# A nanobody against a Caudoviricetes nucleotide modification associated domain-containing protein

Target sequence: MTKPTTITEFSEASSNYYETLHNILVSKQTDYGPSNIANAPGGPLNGLRVRIYDKISRINNLIESGAQPENESLVDSFLDLANYAVIATMVLDDKWPDPRRWEHE

Starting nanobody (VHH): EVQLVESGGGLVQPGGSLRLSCAASGGTIRNSNMGWFRQAPGKEREFVAAILVGNGIKAYADSVKGRFTISADNSKNTAYLQMNSLKPEDTAVYYCAKYRGSGKYDWGQGTLVTVSS

Structure prediction before any mutation:
């Protein structure tokens, strides 16, 4: 795999990762709805802080135990961490769905 | 533009397995975001799996995690979806897709998977 060497190549390469994160986020929202974030004890940002801390702890444990770059738990932990940050920005912008109005499909 | 041709769909009993193939032509899958989506009758198309061809970073919908495996073979310019422990709710038309940026995809024609007794 060739590393990007131009801004155009970098933009294309990085967009693949954002699309993957978006597909995962939408899939989880379809499966689980908004309640686990919206109704977290201490509020949604506090719940997200705890979830982010858990992912960092798992990443640290995996790295300290010698996990390889292709380790699926390591990859999944970083993907979850990234999506929690996106969710946090939706919460900060007051765009996270209200569980009482969420329409399951 | 890349042309994608899916194959491997069919009728299978619950608990069975199928392997879908997605052959690409007119472009390479190298360094691409390749994915599988599915659409059941009366439902919206939904994400199943994605692979970043190269290092092989993979992502799955929770409903298929542990049962389905996405892979790719650069030398054959082909992506695969191995589907194990199939359930009736997996019945759908499965589409292969290559992401082109800005929310745009190249889509295959789809292959029907039916899981039924």
């Amino acid at each position: 795999m060739t590393k990007p060497t131009t801004i155009t190549e970098f933009s294309e390469a990085s967009s693949n990762y954002y699309e993957t994160l978006h597909n995962i986020l939408v899939s989880k929202q379809t499966d689980y709805g908004p309640s686990n974030i919206a109704n977290a004890p201490g509020g949604p940002l506090n719940g997200l802080r705890v979830r982010i801390y858990d992912k960092i702890s798992r990443i640290n444990n995996l790295i300290e135990s010698g996990a390889q770059p292709e380790n699926e738990s390591l990859v999944d932990s970083f993907l979850d961490l990234a999506n929690y940050a996106v969710i946090a920005t939706m919460v900060l912008d007051d765009k996270w769905p209200d569980p009482r109005r969420w329409e399951h499909e | 533009e890349v042309q994608l041709v899916e194959s491997g769909g069919g009728l299978v009993q619950p608990g069975g397995s199928l392997r879908l193939s997605c052959a690409a032509s007119g472009g390479t899958i190298r360094n691409s975001n390749m994915g599988w989506f599915r659409q059941a009758p009366g439902k919206e198309r939904e994400f199943v799996a994605a692979i970043l061809v190269g290092n092989g970073i993979k992502a799955y919908a929770d409903s298929v995690k542990g049962r389905f495996t996405i892979s790719a073979d650069n030398s054959k310019n082909t992506a695969y979806l191995q589907m194990n422990s199939l359930k009736p709710e997996d019945t759908a038309v499965y589409y292969c897709a290559k992401y082109r940026g800005s929310g745009k995809y190249d889509w295959g024609q789809g292959t029907l998977v039916t899981v039924s007794s």

The site was a largely helical surface of the target. The nanobody's CDR loops met target Asn16, Tyr17, Glu19, Thr20, Asn23 and Ile24, while its framework also touched Asn23 and reached Lys28 and Tyr32. Numbering is sequential along each chain and follows no antibody scheme.

All structures and outcomes here were computed predictions, and none was measured in a laboratory. Each variant was built on and compared with the baseline, the best design up to that point.

## The loops around target Asn16

L52S in CDR2 and G101S in CDR3 were together predicted to destabilize the complex severely. Binder Leu52 had packed against target Asn16 and Tyr17, whereas Gly101 had no stable contact. The variant could not be placed reliably. Serine is too short to cover the same surface as leucine, a plausible cause that the paired edits left unproven.

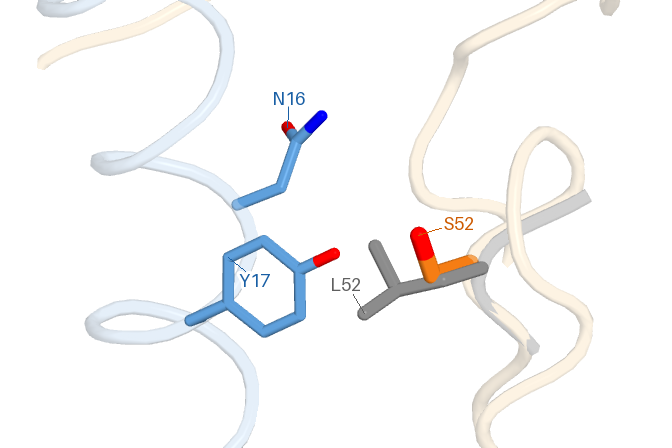
L52S beside target Asn16 and Tyr17, with the old side chain gray, the new one orange and target residues blue. Only one of the repeated predictions is pictured each time, with dashes for its possible hydrogen bonds; the discussion ignores those that don't recur across predictions.

N31D in CDR1 with Y99F in CDR3 was predicted to be tolerated. Binder Asn31 had only grazed the target, but Asp31 packed on target Met1 and hydrogen-bonded to its backbone. The binder's ring at 99, now without its hydroxyl, kept target Glu19 and added Ser15 and Asn16. These contacts brought no net gain, and the baseline stood.

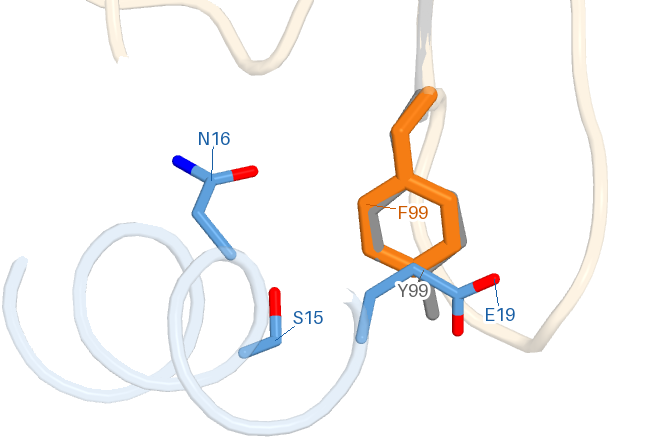
Y99F with target Ser15, Asn16 and Glu19.

Pairing Y99F with G101S was likewise predicted to leave binding about unchanged. Binder Phe99 again lay against target Ser15, Asn16 and Glu19, while Ser101, like the glycine, found no lasting partner. The tyrosine hydroxyl seemed dispensable in this baseline, and neither edit was kept.

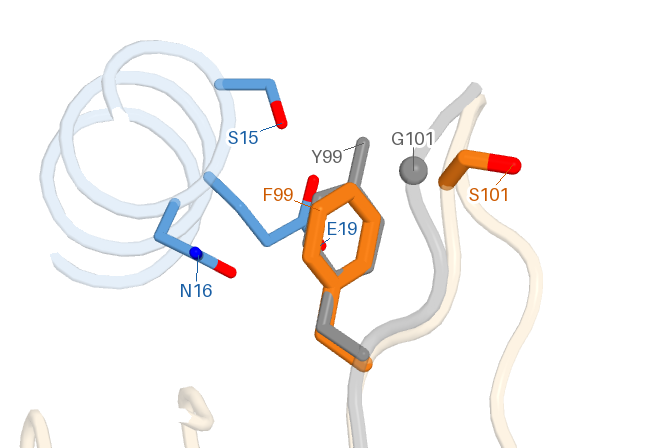
Y99F and G101S with target Ser15, Asn16 and Glu19.

N31I in CDR1 and N55L in CDR2 were expected to reduce affinity sharply. Binder Asn31 had brushed target Met1, Thr2 and Asn16, and Asn55 had no regular contact, so the old contacts explained little. No dependable binding geometry emerged. Both edits put hydrophobic groups at positions that may have been exposed to water.

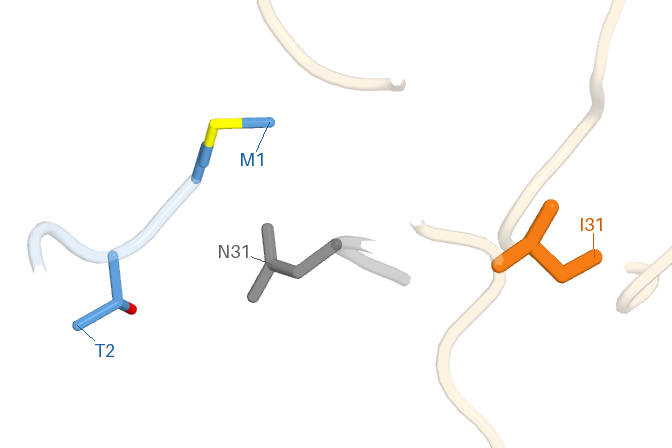
N31I near target Met1 and Thr2, with the variant laid onto the earlier design's pose.

## CDR3 and its neighboring loops

The combination of N33T in CDR1 and S102Y in CDR3 was predicted to stabilize the complex, and it became the baseline. Binder Ser102 had made no sustained contact. Tyr102 stretched along target Ser11, Glu12 and Ser15, hydrogen-bonding to Ser11 and the Glu12 backbone, while its own backbone bonded to Ser15. Tyrosine suits such a polar helix face because it offers both a broad ring and a hydroxyl.

Binder Thr33 still packed on target Asn16 but gave up Asn33's hydrogen bonds to Thr20 and the Asn16 backbone. Elsewhere, binder Asn31, Phe47 and Ile57 gained packing on target Thr2, Ile24 and Val75, respectively, and Leu52 lost Asn16. The tyrosine was the likelier source of the gain, though neither edit was tried alone.

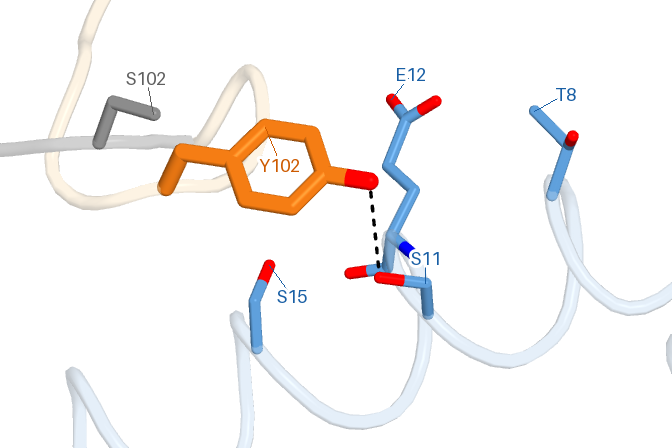
S102Y with target Thr8, Ser11, Glu12 and Ser15.

N31Y, I57L and G101D, one in each CDR, were predicted to be highly damaging. Binder Asn31 had rested on target Met1 and Thr2, Ile57 had packed on Val75, and the Gly101 backbone had bonded to Asn16. The new arrangement was unresolved. An aspartate near target Glu12 could have been repelled, but added bulk at 31 or altered branching at 57 might also have mattered.

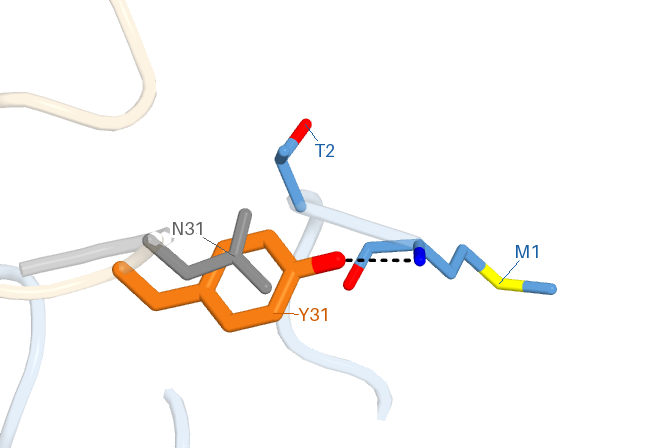
N31Y beside target Met1 and Thr2.

Together, L52M and V53A in CDR2 and G101S in CDR3 were predicted to boost binding, and all three were carried forward. Binder Met52 preserved leucine's packing on target Tyr17 and Thr20, and Ala53 remained marginal. Ser101 retained the backbone bond to target Asn16, packed on Glu12 and bonded to the Glu12 backbone. Binder Asp62 lost some packing on target Lys28.

Serine at 101 had found no partner earlier, so its new contacts may have depended on Tyr102 positioning the loop. Its share of the gain was not isolated.

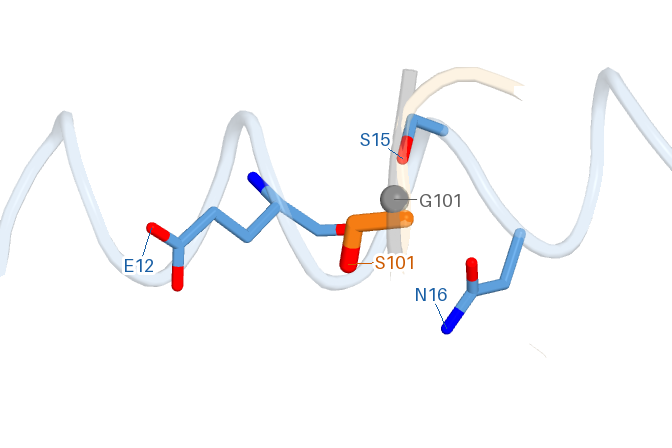
G101S with target Glu12, Ser15 and Asn16.

## Contacts along target Glu12 to Asn23

Two CDR3 edits, S101N and Y105L, were predicted to diminish binding greatly. Binder Ser101 had fitted against target Glu12, and Tyr105 had packed on Glu19 while hydrogen-bonding to Glu19 and Asn23. No trustworthy complex was modelled. Leucine cannot make those side-chain bonds, and asparagine may have been too large for the serine's place.

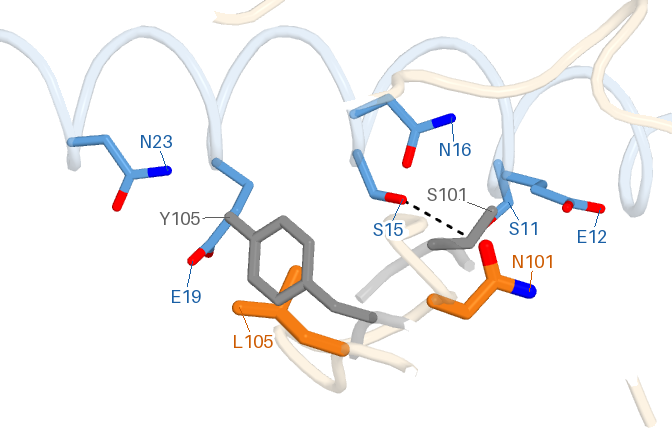
S101N and Y105L with target Ser11, Glu12, Ser15, Asn16, Glu19 and Asn23.

A large drop in affinity was expected for Y99F, Y102N and G103F, all in CDR3. In this baseline, binder Tyr99 packed on target Asn16, Glu19 and Thr20 and hydrogen-bonded to Thr20 and Asn23. Phe99 kept only the Glu19 packing, suggesting that the hydroxyl had acquired a role.

Binder Asn102 traded the tyrosine's contacts for a backbone bond to target Glu19, and Ser101 lost its bond to Glu12. Binder Phe103 added packing on target Glu19 and His22 and a backbone bond to Glu19, apparently too little to compensate.

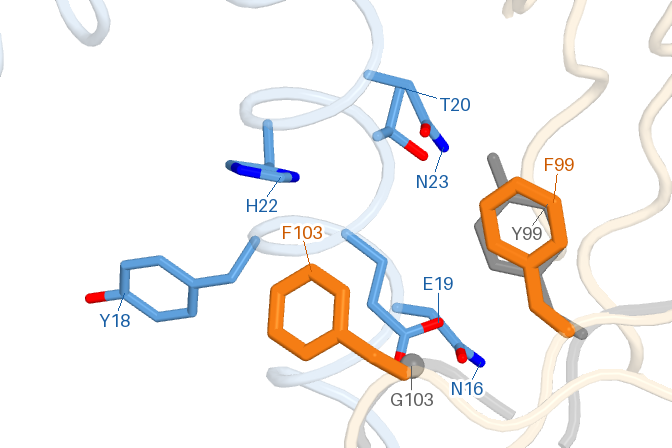
Y99F and G103F with target Asn16, Tyr18, Glu19, Thr20, His22 and Asn23.

T33D, A50P and G103D, spread over the three CDRs, were predicted to destabilize the complex markedly. The original binder residues made only glancing contacts: Thr33 with target Asn16 and Thr20, Ala50 with Thr20, and Gly103 with Glu19. The variant's placement was uncertain. Added negative charge near target Glu19, or proline distorting the start of CDR2, could have been responsible.

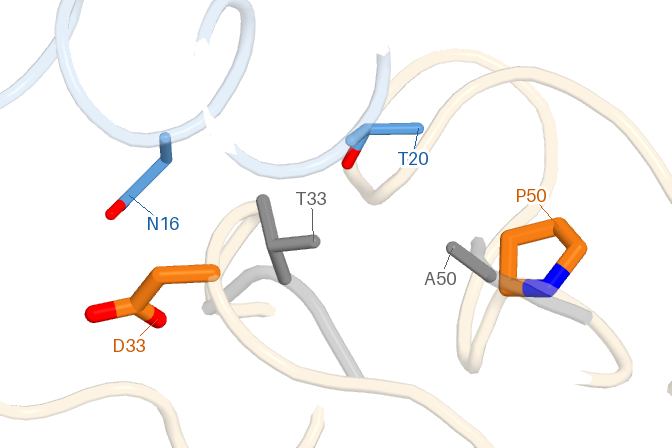
T33D and A50P near target Asn16 and Thr20, with the variant superimposed on the earlier design's pose.

The CDR3 pair Y99M and S101P was predicted to be very damaging, and it yielded no credible pose. Methionine lacks the ring and hydroxyl with which binder Tyr99 engaged target Asn16 through Asn23. Proline lacks both a hydroxyl and a backbone NH, so it probably could not reproduce binder Ser101's bonds to target Glu12 and Asn16.

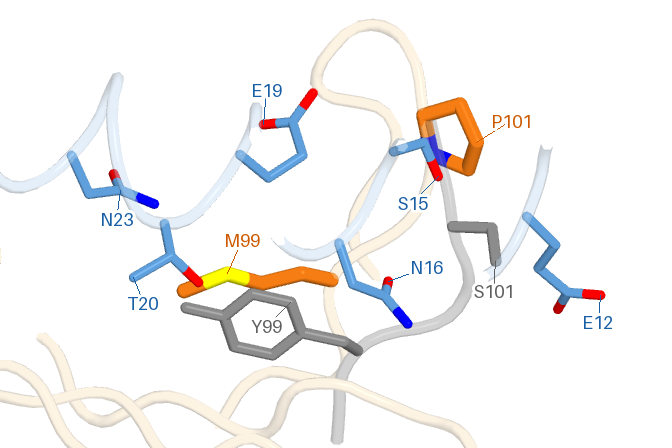
Y99M and S101P with target Glu12, Ser15, Asn16, Glu19, Thr20 and Asn23.

Y99F, G103Y and Y105F in CDR3 were expected to reduce affinity substantially. The edits removed the hydroxyls of binder Tyr99 and Tyr105, which between them had bonded to target Glu19, Thr20 and Asn23. They also put a large ring where Gly103 had skimmed target Glu19. Without a reliable structure, lost bonding could not be distinguished from crowding.

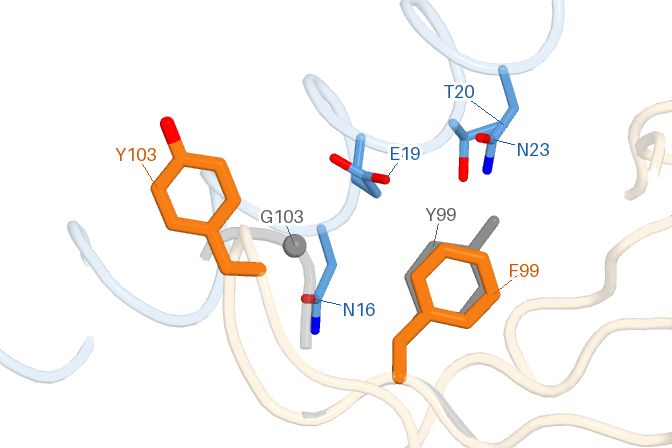
G103Y and Y99F near target Asn16, Glu19, Thr20 and Asn23, with the variant overlaid on the earlier design's pose.

Binding was predicted to diminish steeply with S101K, Y102F and G103I in CDR3. Binder Lys101 lost all of serine's contacts and formed no salt bridge, although target Glu12 had been close by. Phe102 kept only packing on target Ser15, while Ile103 gained a backbone bond to Glu19. The loop seemed to need precise hydrogen bonding more than complementary charge.

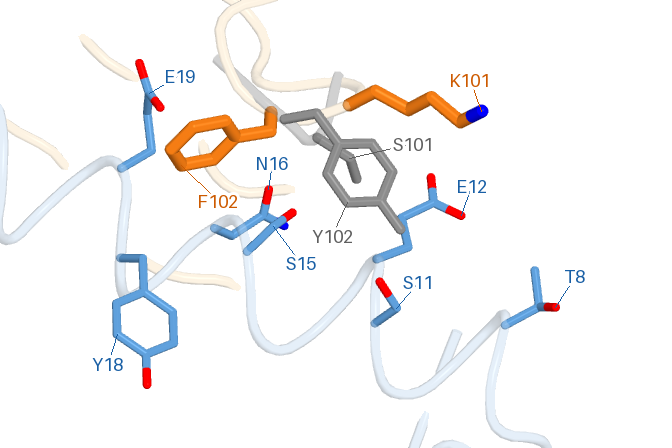
Y102F and S101K with target Thr8, Ser11, Glu12, Ser15, Asn16, Tyr18 and Glu19.

## CDR2 and the surface near target Ile24 and Val75

K58N in CDR2 with Y105L in CDR3 was predicted to destabilize the complex strongly, and its geometry remained undefined. Binder Lys58 had only lightly touched target Val75 and Asp76. Losing Tyr105's bonds to target Glu19 and Asn23 was the more likely cause, since both variants carrying Y105L fared poorly, though removing a positive charge near Asp76 may have contributed.

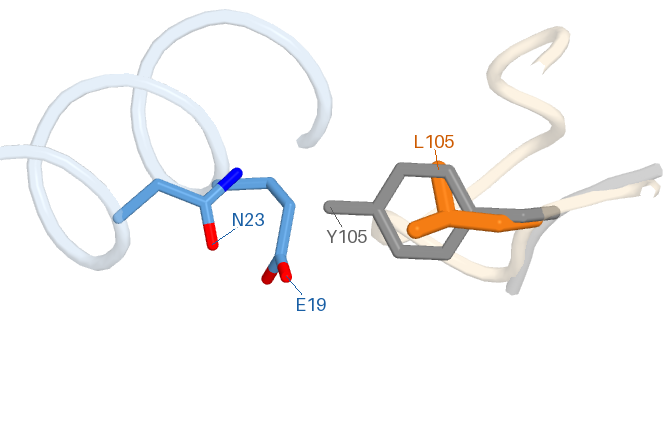
Y105L near target Glu19 and Asn23, with the variant laid onto the earlier design's pose.

A50Q and A59Y, both in CDR2, were predicted to do heavy damage. Binder Ala50 had sat just within reach of target Thr20, and Ala59 had packed on Ile24. No convincing docking was found. The alanines may have allowed a close approach that larger side chains obstructed.

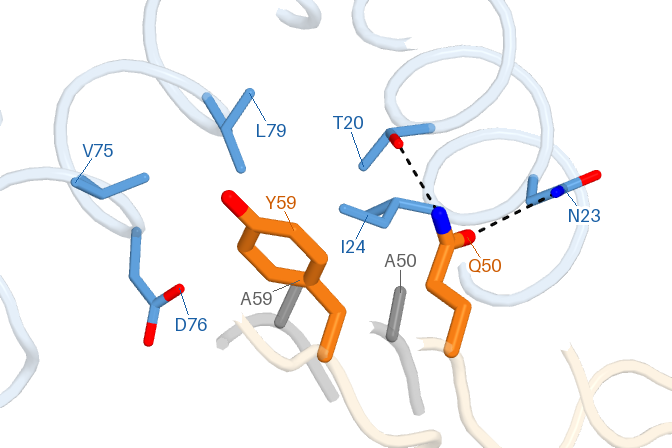
A59Y and A50Q with target Thr20, Asn23, Ile24, Val75, Asp76 and Leu79.

Affinity was expected to fall considerably with the CDR2 edits I57F and A59M. Binder Ile57 had packed on target Glu70 and Val75, and Ala59 on Ile24. Both replacements were hydrophobic but larger, and the variant gave no settled pose. This patch probably had little room to spare.

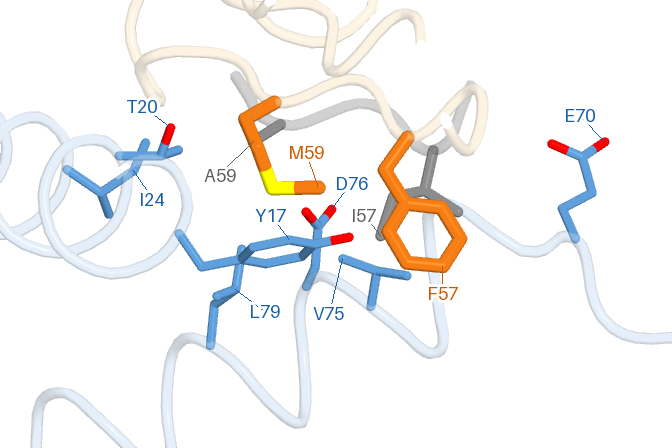
A59M and I57F with target Tyr17, Thr20, Ile24, Glu70, Val75, Asp76 and Leu79.

## The rim near target Ser11 and Met1

A53Q in CDR2 with Y102W in CDR3 was predicted to diminish binding, plainly but not severely. Binder Gln53 grazed target Ala13 and Asn16 in addition to Tyr17. Trp102 kept a hydrogen bond to target Ser11 and packed on Ser15 and Tyr18, but both it and Ser101 lost hold of Glu12. The larger ring may have shifted the loop, and new bonds from binder Thr33 to target Asn16 and from Gly103 to Glu19 did not make up the difference.

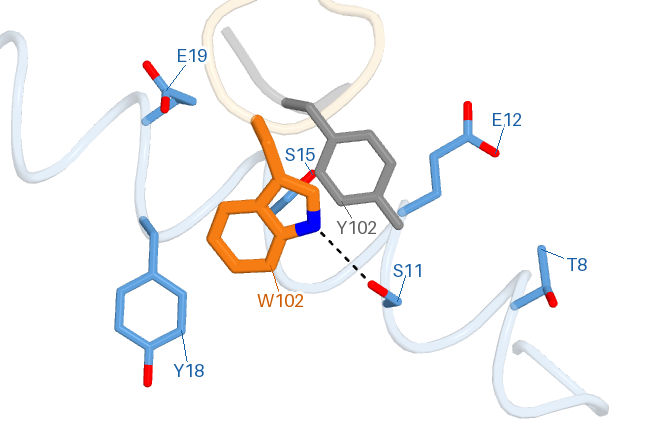
Y102W with target Thr8, Ser11, Glu12, Ser15, Tyr18 and Glu19.

In CDR1, R30V and N31Y were predicted to destabilize the complex badly. Binder Arg30 had no persistent contact, and Asn31 had packed only on target Met1. The variant could not be positioned with confidence, and those sparse contacts did not explain so large a loss.

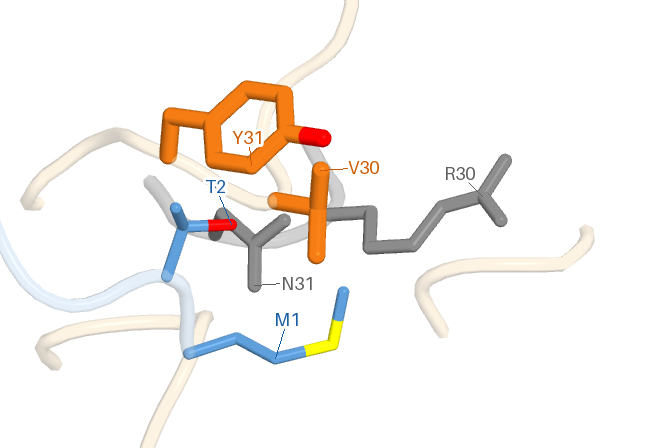
N31Y and R30V beside target Met1 and Thr2.

N31H in CDR1 and Y99T in CDR3 were expected to reduce affinity drastically, and no reliable arrangement was obtained. Histidine enlarged the binder residue facing target Met1. Threonine kept a hydroxyl at 99, but was probably too short to reproduce tyrosine's packing and its bonds to target Thr20 and Asn23.

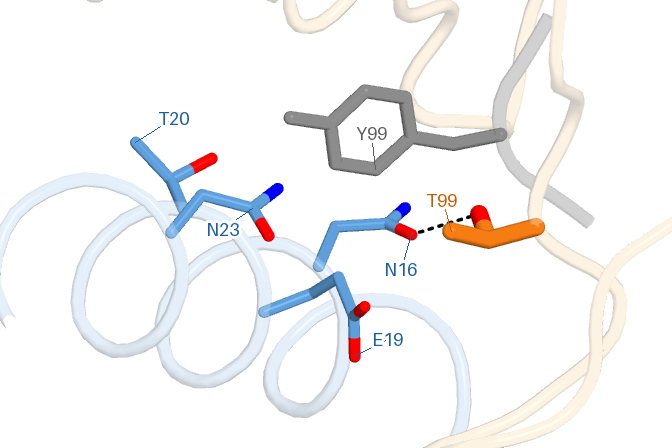
Y99T with target Asn16, Glu19, Thr20 and Asn23.

## The whole interface

The best design carried N33T, L52M, V53A, G101S and S102Y. It was predicted to bind far better than the starting nanobody, with moderate confidence in the modelled interface.

Final sequence: EVQLVESGGGLVQPGGSLRLSCAASGGTIRNSTMGWFRQAPGKEREFVAAIMAGNGIKAYADSVKGRFTISADNSKNTAYLQMNSLKPEDTAVYYCAKYRSYGKYDWGQGTLVTVSS

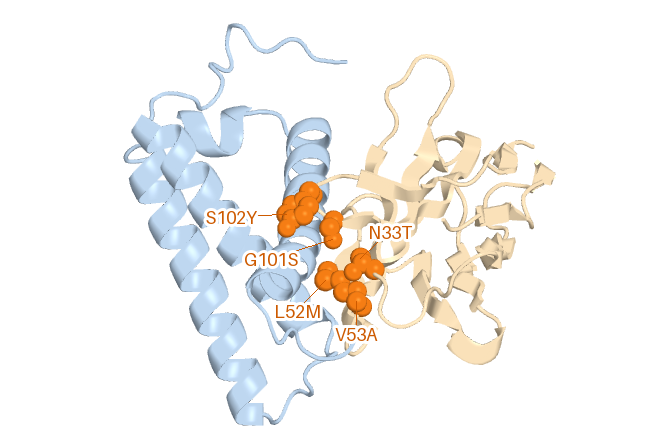
The final complex, with the target pale blue, the binder pale orange and side chains that differ from the start as orange spheres.

The predictions favored a CDR3 that combined packing with hydrogen bonding along the target's polar helix. Binder Tyr102 covered target Ser11, Glu12 and Ser15, a small Ser101 fitted against Glu12, and Tyr99 and Tyr105 shared Glu19, Thr20 and Asn23.

Around that loop, they favored binder Met52 or Leu52 on target Tyr17, Ile57 on Val75, and a small Ala59 on Ile24. In the binder's framework, Phe37 and Phe47 packed on target Asn23, while Asp62 and Lys65 formed salt bridges with target Lys28 and Asp76, respectively. These framework positions were never varied.

The predictions argued against stripping the rings or hydroxyls from the CDR3 tyrosines once their hydrogen bonds had formed, enlarging binder positions 50, 57, 59 or 103, exceeding serine at 101, and placing bulky or hydrophobic residues at 31. Acidic side chains near target Glu12 and Glu19 also appeared unfavorable. Because every variant combined edits, these preferences remained inferences about individual positions.